# A nanobody against a Campylobacter HTH domain protein

A helix-borne arginine puts a positive charge on this site, which otherwise combines small hydrophobic patches, polar and acidic side chains, and loop backbone. The target is an HTH domain protein from Campylobacter, and the binder is a nanobody. All structures and binding effects here are predictions from modelled interfaces, not measurements.

Target sequence: MDPKDFLASHDIAPTALRVQIVQILSEKKCPVSYDELVEQTGANKTTIYRNIALLEEKNLIITSENNHKSFYELTDGAKAYFVCESCHKMEEISMPALSQKNVKSVLVRGLCEKCGG

Starting nanobody: QVQLVESGGGLVQAGGSLRLSCTASGRTLNDMVVAWFRQAPGKEREFLATVNVATGKTYYMDSVKGRFTISRDKGKNTVYLQMDSLKPEDTAVYYCTARPTDDDAEEYWGQGTQVTVSS

This is the structural model for those sequences.
Amino acid sequence: MDPKDFLASHDIAPTALRVQIVQILSEKKCPVSYDELVEQTGANKTTIYRNIALLEEKNLIITSENNHKSFYELTDGAKAYFVCESCHKMEEISMPALSQKNVKSVLVRGLCEKCGG
Amino acid sequence: QVQLVESGGGLVQAGGSLRLSCTASGRTLNDMVVAWFRQAPGKEREFLATVNVATGKTYYMDSVKGRFTISRDKGKNTVYLQMDSLKPEDTAVYYCTARPTDDDAEEYWGQGTQVTVSS
Repeated sequence: MDPKDFLASHDIAPTALRVQIVQILSEKKCPVSYDELVEQTGANKTTIYRNIALLEEKNLIITSENNHKSFYELTDGAKAYFVCESCHKMEEISMPALSQKNVKSVLVRGLCEKCGG
Repeated sequence: QVQLVESGGGLVQAGGSLRLSCTASGRTLNDMVVAWFRQAPGKEREFLATVNVATGKTYYMDSVKGRFTISRDKGKNTVYLQMDSLKPEDTAVYYCTARPTDDDAEEYWGQGTQVTVSS
């Protein structure tokens, strides 16, 4: 997916920051934290929040929460993640069988092997 | 008025190196984030690397990590992109951009510099 065309097709001006955000989210294999986006783009907190809110409004990203922190991923198909409640490590897992349709994401919470799972 | 000028592009053989410069006039880069992008004809614009000029923190996309190094010279109001182990796939127009860390409505782009990597 071309980040510039992706944004323009959803009526969002493809600023350098927005292209960076989309490209970072596209490359990562798991949801990206708010703090990672701040660090990796160099934009401050308020600027990141403003752009994330815009992308959320257009249903272009999925927001999840892990240990009171927000994580983001592009809306490009439903994905499932395991989250350790102790160390907070996230890992993509196979999508479980679900009867619900239009699922955006699945979070399975527990303890990883290191933390007693 | 703020102006960014890229330089250092040219023709190089595969495996070679180039160093691009992005120099700003009209405003200091000291409170800005500078990023490098590239675009080959008929291809998508690609974000490559960024530096927070104040802190020196950098980030690289996987496609260039380990081959490209972004650096800064605050005294010259300049950011560099050192490109090593160049491949024909790196052929593109390279752009620098600058924006304040606290504002996403204000951004500046250079006109670009051509990099051509021959096999």

Numbering runs sequentially along each chain and follows no antibody scheme. Every change is made to the nanobody and judged against the incumbent, the best design so far.

Step 1. Tyr59 to Asn comes with Asp103 to Phe. The CDR2 tyrosine rests on target Ile24 and Gln40, while the CDR3 aspartate grazes target Thr47 and Arg50. Applied to the starting design, the pair strongly disfavors predicted binding and is dropped. No reliable pose emerges, so lost tyrosine packing is only a possible cause.

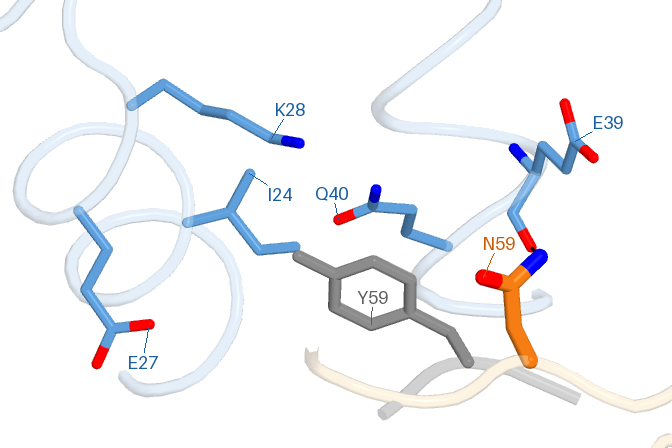
Tyr59 to Asn near target Ile24, Glu39 and Gln40, with the old side chain gray, the new one orange and target residues blue. Each close-up shows one of several predicted models, with close polar atoms joined by dashes; the text follows the consensus of the predictions, so the two can differ.

Step 2. Tyr59 to Arg comes with Asp104 to Gly. Besides the tyrosine's packing, this removes a CDR3 aspartate that lies against target Thr47, forms a salt bridge with Arg50 and hydrogen-bonds to Asn51. The binder is predicted to hold the target far less firmly. Its pose is uncertain, but glycine can replace none of those side-chain interactions.

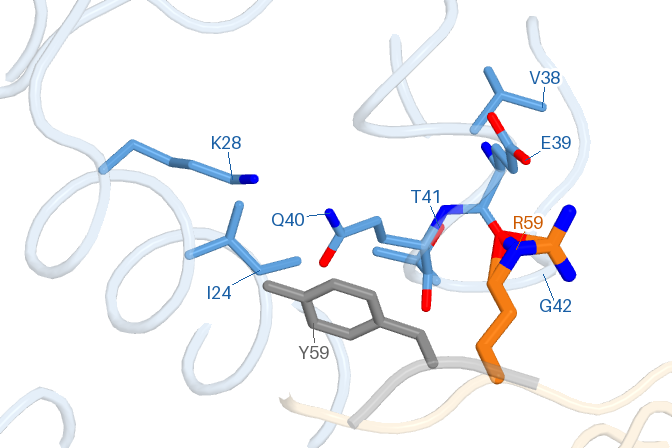
Tyr59 to Arg near target Ile24, Glu39 and Gln40.

Step 3. Thr101 to Trp joins Asp104 to Thr. Thr101 in CDR3 pairs backbone to backbone with target Asn44, and Asp104 engages target Arg50 and Asn51. Predicted affinity worsens, and the starting design stays. Again there is no trustworthy pose; either the added bulk or the missing charge could be responsible.

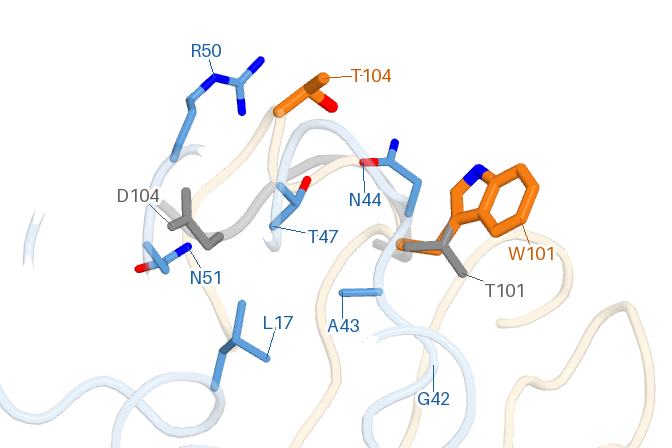
Thr101 to Trp and Asp104 to Thr near target Asn44, Thr47, Arg50 and Asn51.

Step 4. Ala35 to Pro alters a CDR1 residue that only brushes target Gln20. Binding is presumably enhanced, and this design becomes the incumbent. Proline now packs against Gln20, while binder Tyr59 leaves target Ile24 and binder Asp62 loses both a backbone hydrogen bond and an unfavorable charge pairing with target Glu27. The compact ring may fill a small gap and settle the binder slightly differently.

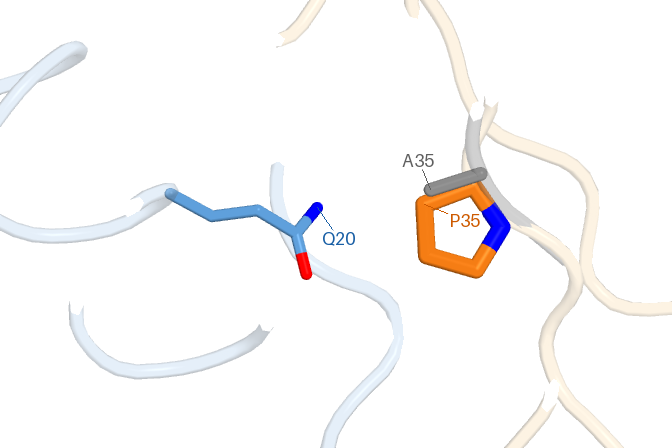
Ala35 to Pro beside target Gln20.

Step 5. Tyr59 to Gly accompanies Arg99 to Phe. The tyrosine now leans on target Gln40; the CDR3 arginine lies on target Leu17 and hydrogen-bonds to Gln20 and the Thr41 backbone. The pair favors predicted binding and is carried forward. Phe99 covers target Ala16 and Leu17, a hydrophobic patch suited to a ring. Gly59 makes little contact, but binder Thr50 gains packing on target Thr41, and binder Asn52 and Tyr60 gain hydrogen bonds to target Gly42 and Gln40. Removing the tyrosine may let CDR2 approach, though the credit cannot be divided.

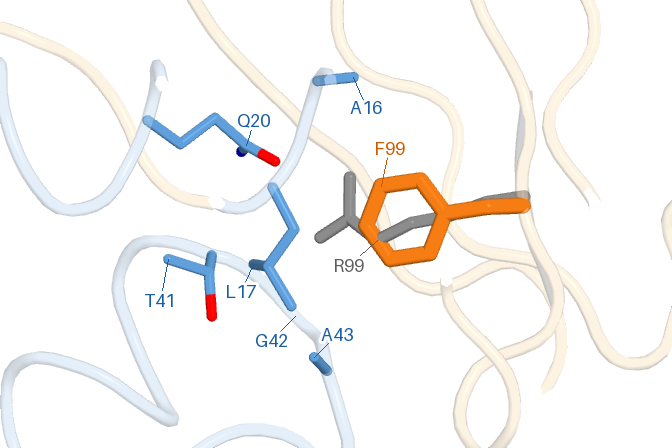
Arg99 to Phe near target Ala16, Leu17 and Gln20.

Step 6. Val33 to Leu comes with Asn52 to His. The CDR1 valine sits on target Gly42, whose backbone bonds to the CDR2 asparagine. In the model, the binder holds the target much less firmly. Leu33 extends to target Ala43, but His52 finds no stable contact and binder Tyr60 loses its bond to target Gln40. Larger residues may push the binder off this loop.

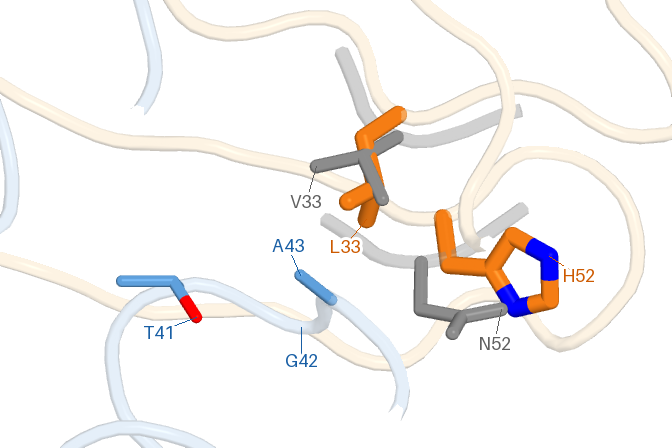
Val33 to Leu and Asn52 to His near target Thr41, Gly42 and Ala43.

Step 7. Thr101 to Phe changes a residue whose backbone now bonds to target Asn44 and Thr47. Predicted affinity falls sharply. Both bonds persist, so the contacts do not explain the loss. The ring gains no packing, and threonine may simply support the CDR3 conformation better.

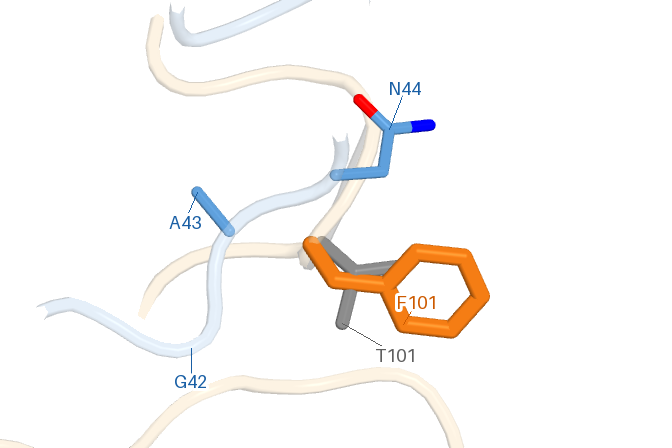
Thr101 to Phe near target Gly42, Ala43 and Asn44.

Step 8. Gly59 to Lys joins Asp104 to Asn. The glycine skims target Glu39 and Gln40; the aspartate packs on target Leu17 and Thr47 while bonding to Arg50 and Asn51. Binding is presumably much reduced, and no dependable pose results. Asparagine keeps the shape of aspartate without its charge, which hints that the charge matters, but lysine could also obstruct CDR2.

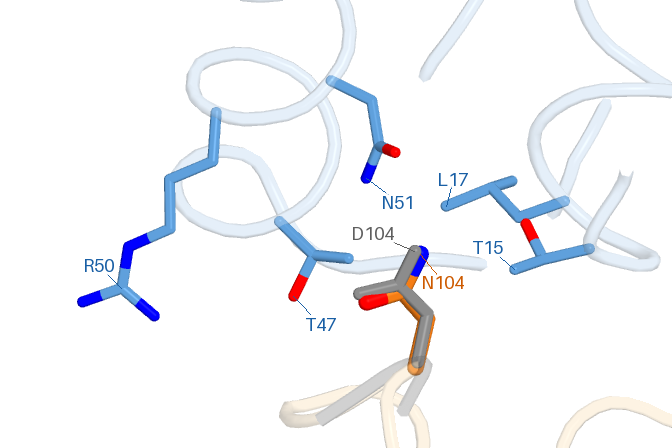
Asp104 to Asn near target Thr47, Arg50 and Asn51.

Step 9. Val33 to Ala comes with Asp103 to Asn. The valine contacts target Gly42, and the aspartate is peripheral to target Thr47 and Arg50. The pair favors predicted binding and gives the new incumbent. Both positions keep their contacts, while binder Phe99 and Thr101 reach target Ala43 and Phe99 leaves target Ala16. A smaller residue 33 plausibly lets the target loop nestle closer, though Asn103 may contribute.

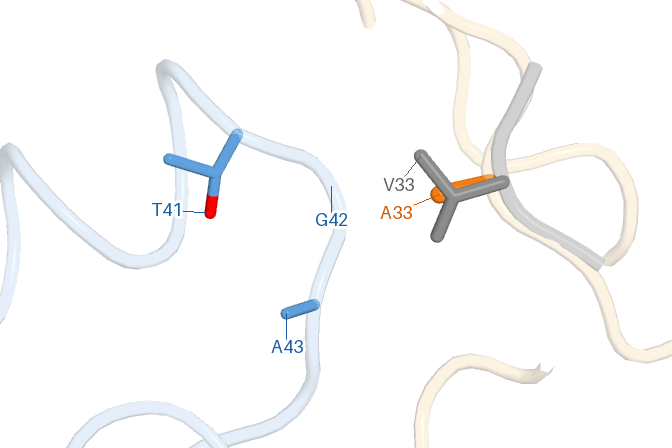
Val33 to Ala near target Thr41, Gly42 and Ala43.

Step 10. Thr97 to Leu accompanies Asp104 to Val. The CDR3 threonine grazes target Ala16, and the aspartate bonds to target Arg50 and Asn51. The binder is expected to hold the target far less firmly. Leu97 packs on Ala16 and Val104 stays on target Leu17 and Thr47, but the polar bonds vanish. Binder Phe37, Phe99 and Thr101 also lose packing, so the new hydrophobic contact seems a poor exchange.

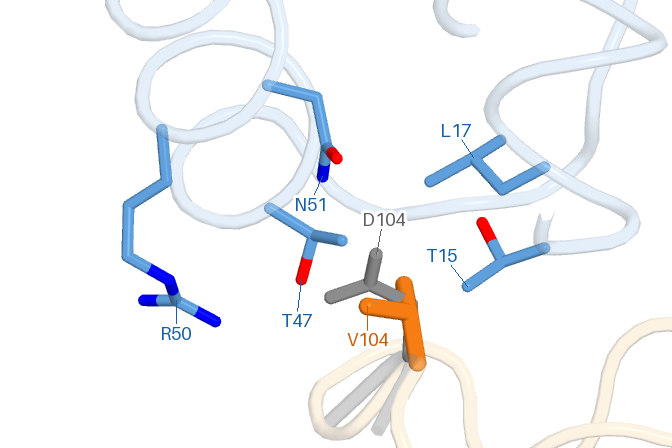
Asp104 to Val near target Leu17, Thr47, Arg50 and Asn51.

Step 11. Ala33 to Ile joins Asp104 to Pro, replacing the methyl group on target Gly42 and the partner of target Arg50. Computed affinity worsens greatly. Ile33 spreads onto target Ala43, which binder Phe99 and Thr101 no longer touch, and Thr101 loses its backbone pairing with target Asn44. Pro104 retains packing without the polar bonds. Crowding and lost charge may both contribute.

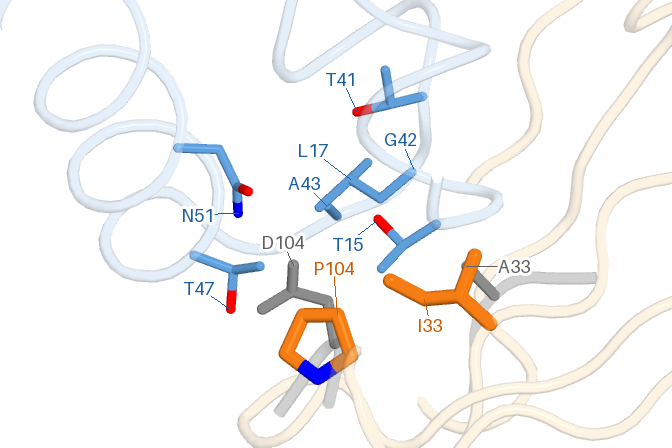
Asp104 to Pro and Ala33 to Ile near target Gly42, Ala43, Thr47 and Asn51.

Step 12. Phe99 to Tyr adds a hydroxyl to the ring lying on target Leu17 and Ala43. Binding is presumably maintained at about the same level, and the incumbent keeps Phe99. Tyrosine trades Ala43 for target Ala16 and hydrogen-bonds to target Gln20 and the Thr41 backbone, as the original arginine did. Those bonds may only repay the cost of taking the hydroxyl out of water.

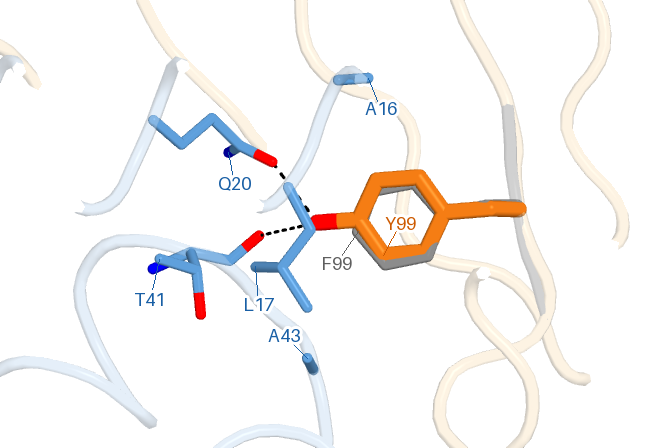
Phe99 to Tyr near target Ala16, Leu17, Gln20 and Thr41.

Step 13. Pro35 to Gln replaces the ring that meets target Gln20. Applied to the incumbent, it strongly disfavors predicted binding. Glutamine still packs there, so the contacts offer no explanation; a long, flexible polar side chain may fit this space poorly.

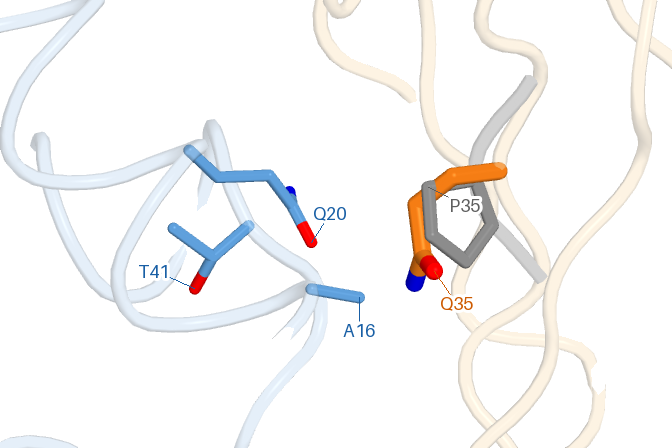
Pro35 to Gln near target Ala16, Gln20 and Thr41.

Step 14. Ala33 to Asn puts an amide where a methyl group meets target Gly42. The binder is predicted to hold the target much less firmly. Asn33 bonds to the Gly42 backbone, but binder Thr50 and Tyr60 lose their bonds to target Thr41 and Gln40, and binder Phe99 shifts from target Ala43 to Ala16. The new bond apparently comes at the expense of the surrounding fit.

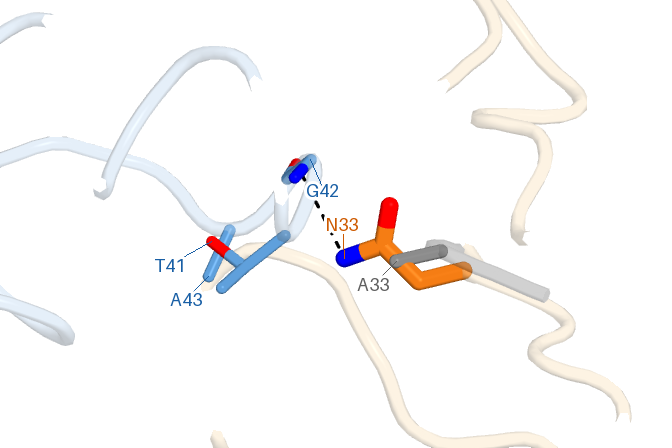
Ala33 to Asn near target Thr41, Gly42 and Ala43.

Step 15. Thr50 to Leu comes with Asp102 to Phe. The CDR2 threonine packs on target Thr41 and bonds to its backbone; the CDR3 aspartate makes a backbone bond with target Thr47. Predicted affinity drops steeply. Leu50 spans target Gln40 to Gly42 without the hydrogen bond, while Phe102 keeps its backbone bond and adds another to target Arg50. Losing the hydroxyl, or an acid near Arg50, may outweigh the wider contact.

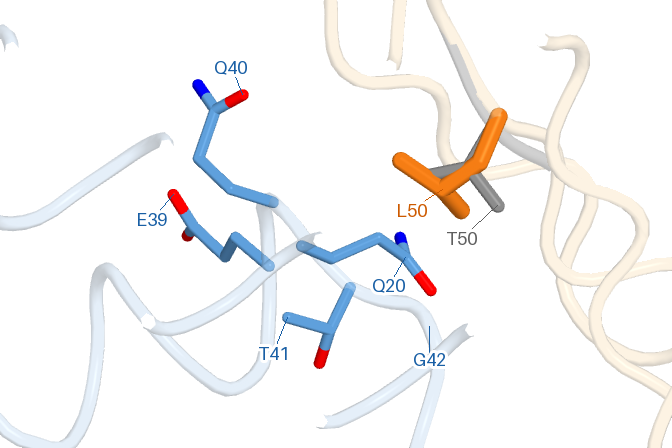
Thr50 to Leu near target Gln40, Thr41 and Gly42.

Step 16. Pro35 to Val joins Thr97 to Arg. Proline sits against target Gln20, and threonine lightly meets target Ala16. Binding is presumably much reduced. Val35 keeps the Gln20 contact, and Arg97 packs on Ala16 while binder Trp109 loses it. Arginine may displace the tryptophan, though the loss of proline could matter too.

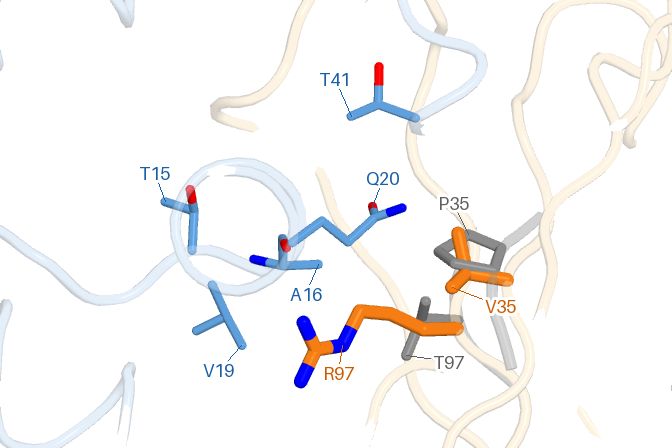
Pro35 to Val and Thr97 to Arg near target Ala16, Val19 and Gln20.

Step 17. Asn103 to Tyr accompanies Asp104 to Leu. The asparagine skirts target Thr47 and Arg50, while the aspartate bonds to target Arg50 and Asn51. The pair disfavors predicted binding and is dropped. Tyr103 hardly engages, and binder Thr101 leaves target Ala43. Leu104 preserves packing on target Leu17 and Thr47, which probably cannot replace the polar bonds.

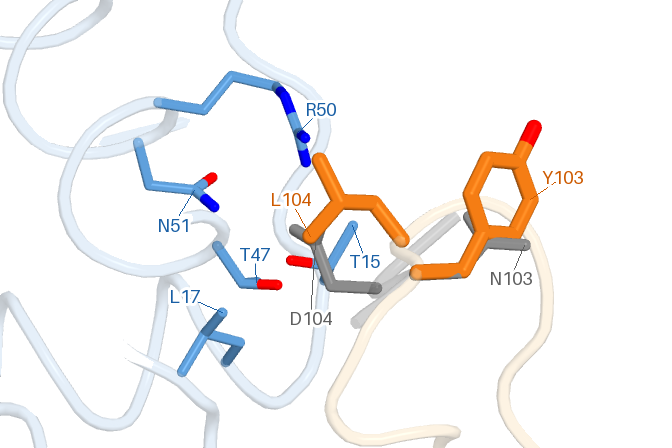
Asp104 to Leu and Asn103 to Tyr near target Leu17, Thr47, Arg50 and Asn51.

The best design is the incumbent from step 9, carrying Val33 to Ala, Ala35 to Pro, Tyr59 to Gly, Arg99 to Phe and Asp103 to Asn. It is predicted to bind far better than the start, with a confidently modelled interface.

Final nanobody: QVQLVESGGGLVQAGGSLRLSCTASGRTLNDMAVPWFRQAPGKEREFLATVNVATGKTGYMDSVKGRFTISRDKGKNTVYLQMDSLKPEDTAVYYCTAFPTDNDAEEYWGQGTQVTVSS

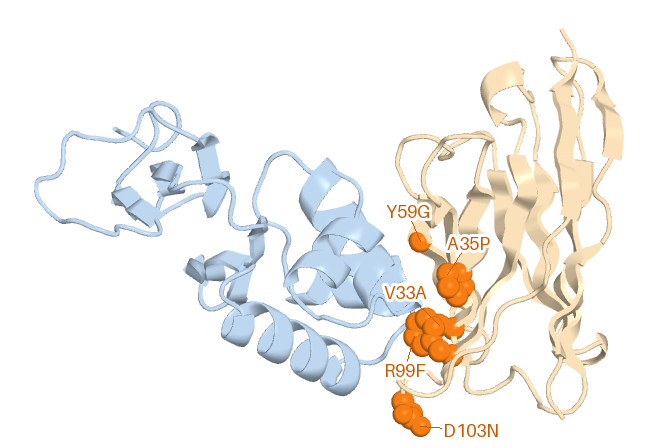
The final complex, with the target pale blue, the binder pale orange and side chains that differ from the start as orange spheres.

The predictions favor an aspartate at binder position 104, facing target Arg50 and Asn51. Every design replacing it fares worse, although each carries a second change. They also favor an aromatic ring at 99 over target Leu17, where Phe and Tyr do about equally well, and proline at 35 against target Gln20.

Along the target loop from Gly42 to Asn44 and the helix end before it, the models prefer a close approach: Ala33 and Gly59 leave room, while binder Thr50, Asn52, Tyr60 and Thr101 supply hydrogen bonds. The framework completes the interface, with binder Phe37 and Trp109 on target Ala16, binder Phe47 on target Gln20, and binder Met61 on target Ile24, though these go untested.

The predictions argue against bulk at 33 or 101, glutamine at 35 and, less directly, large residues at 50, 52 and 97. Extra contact is a poor bargain here when it costs the salt bridge or the existing backbone hydrogen bonds.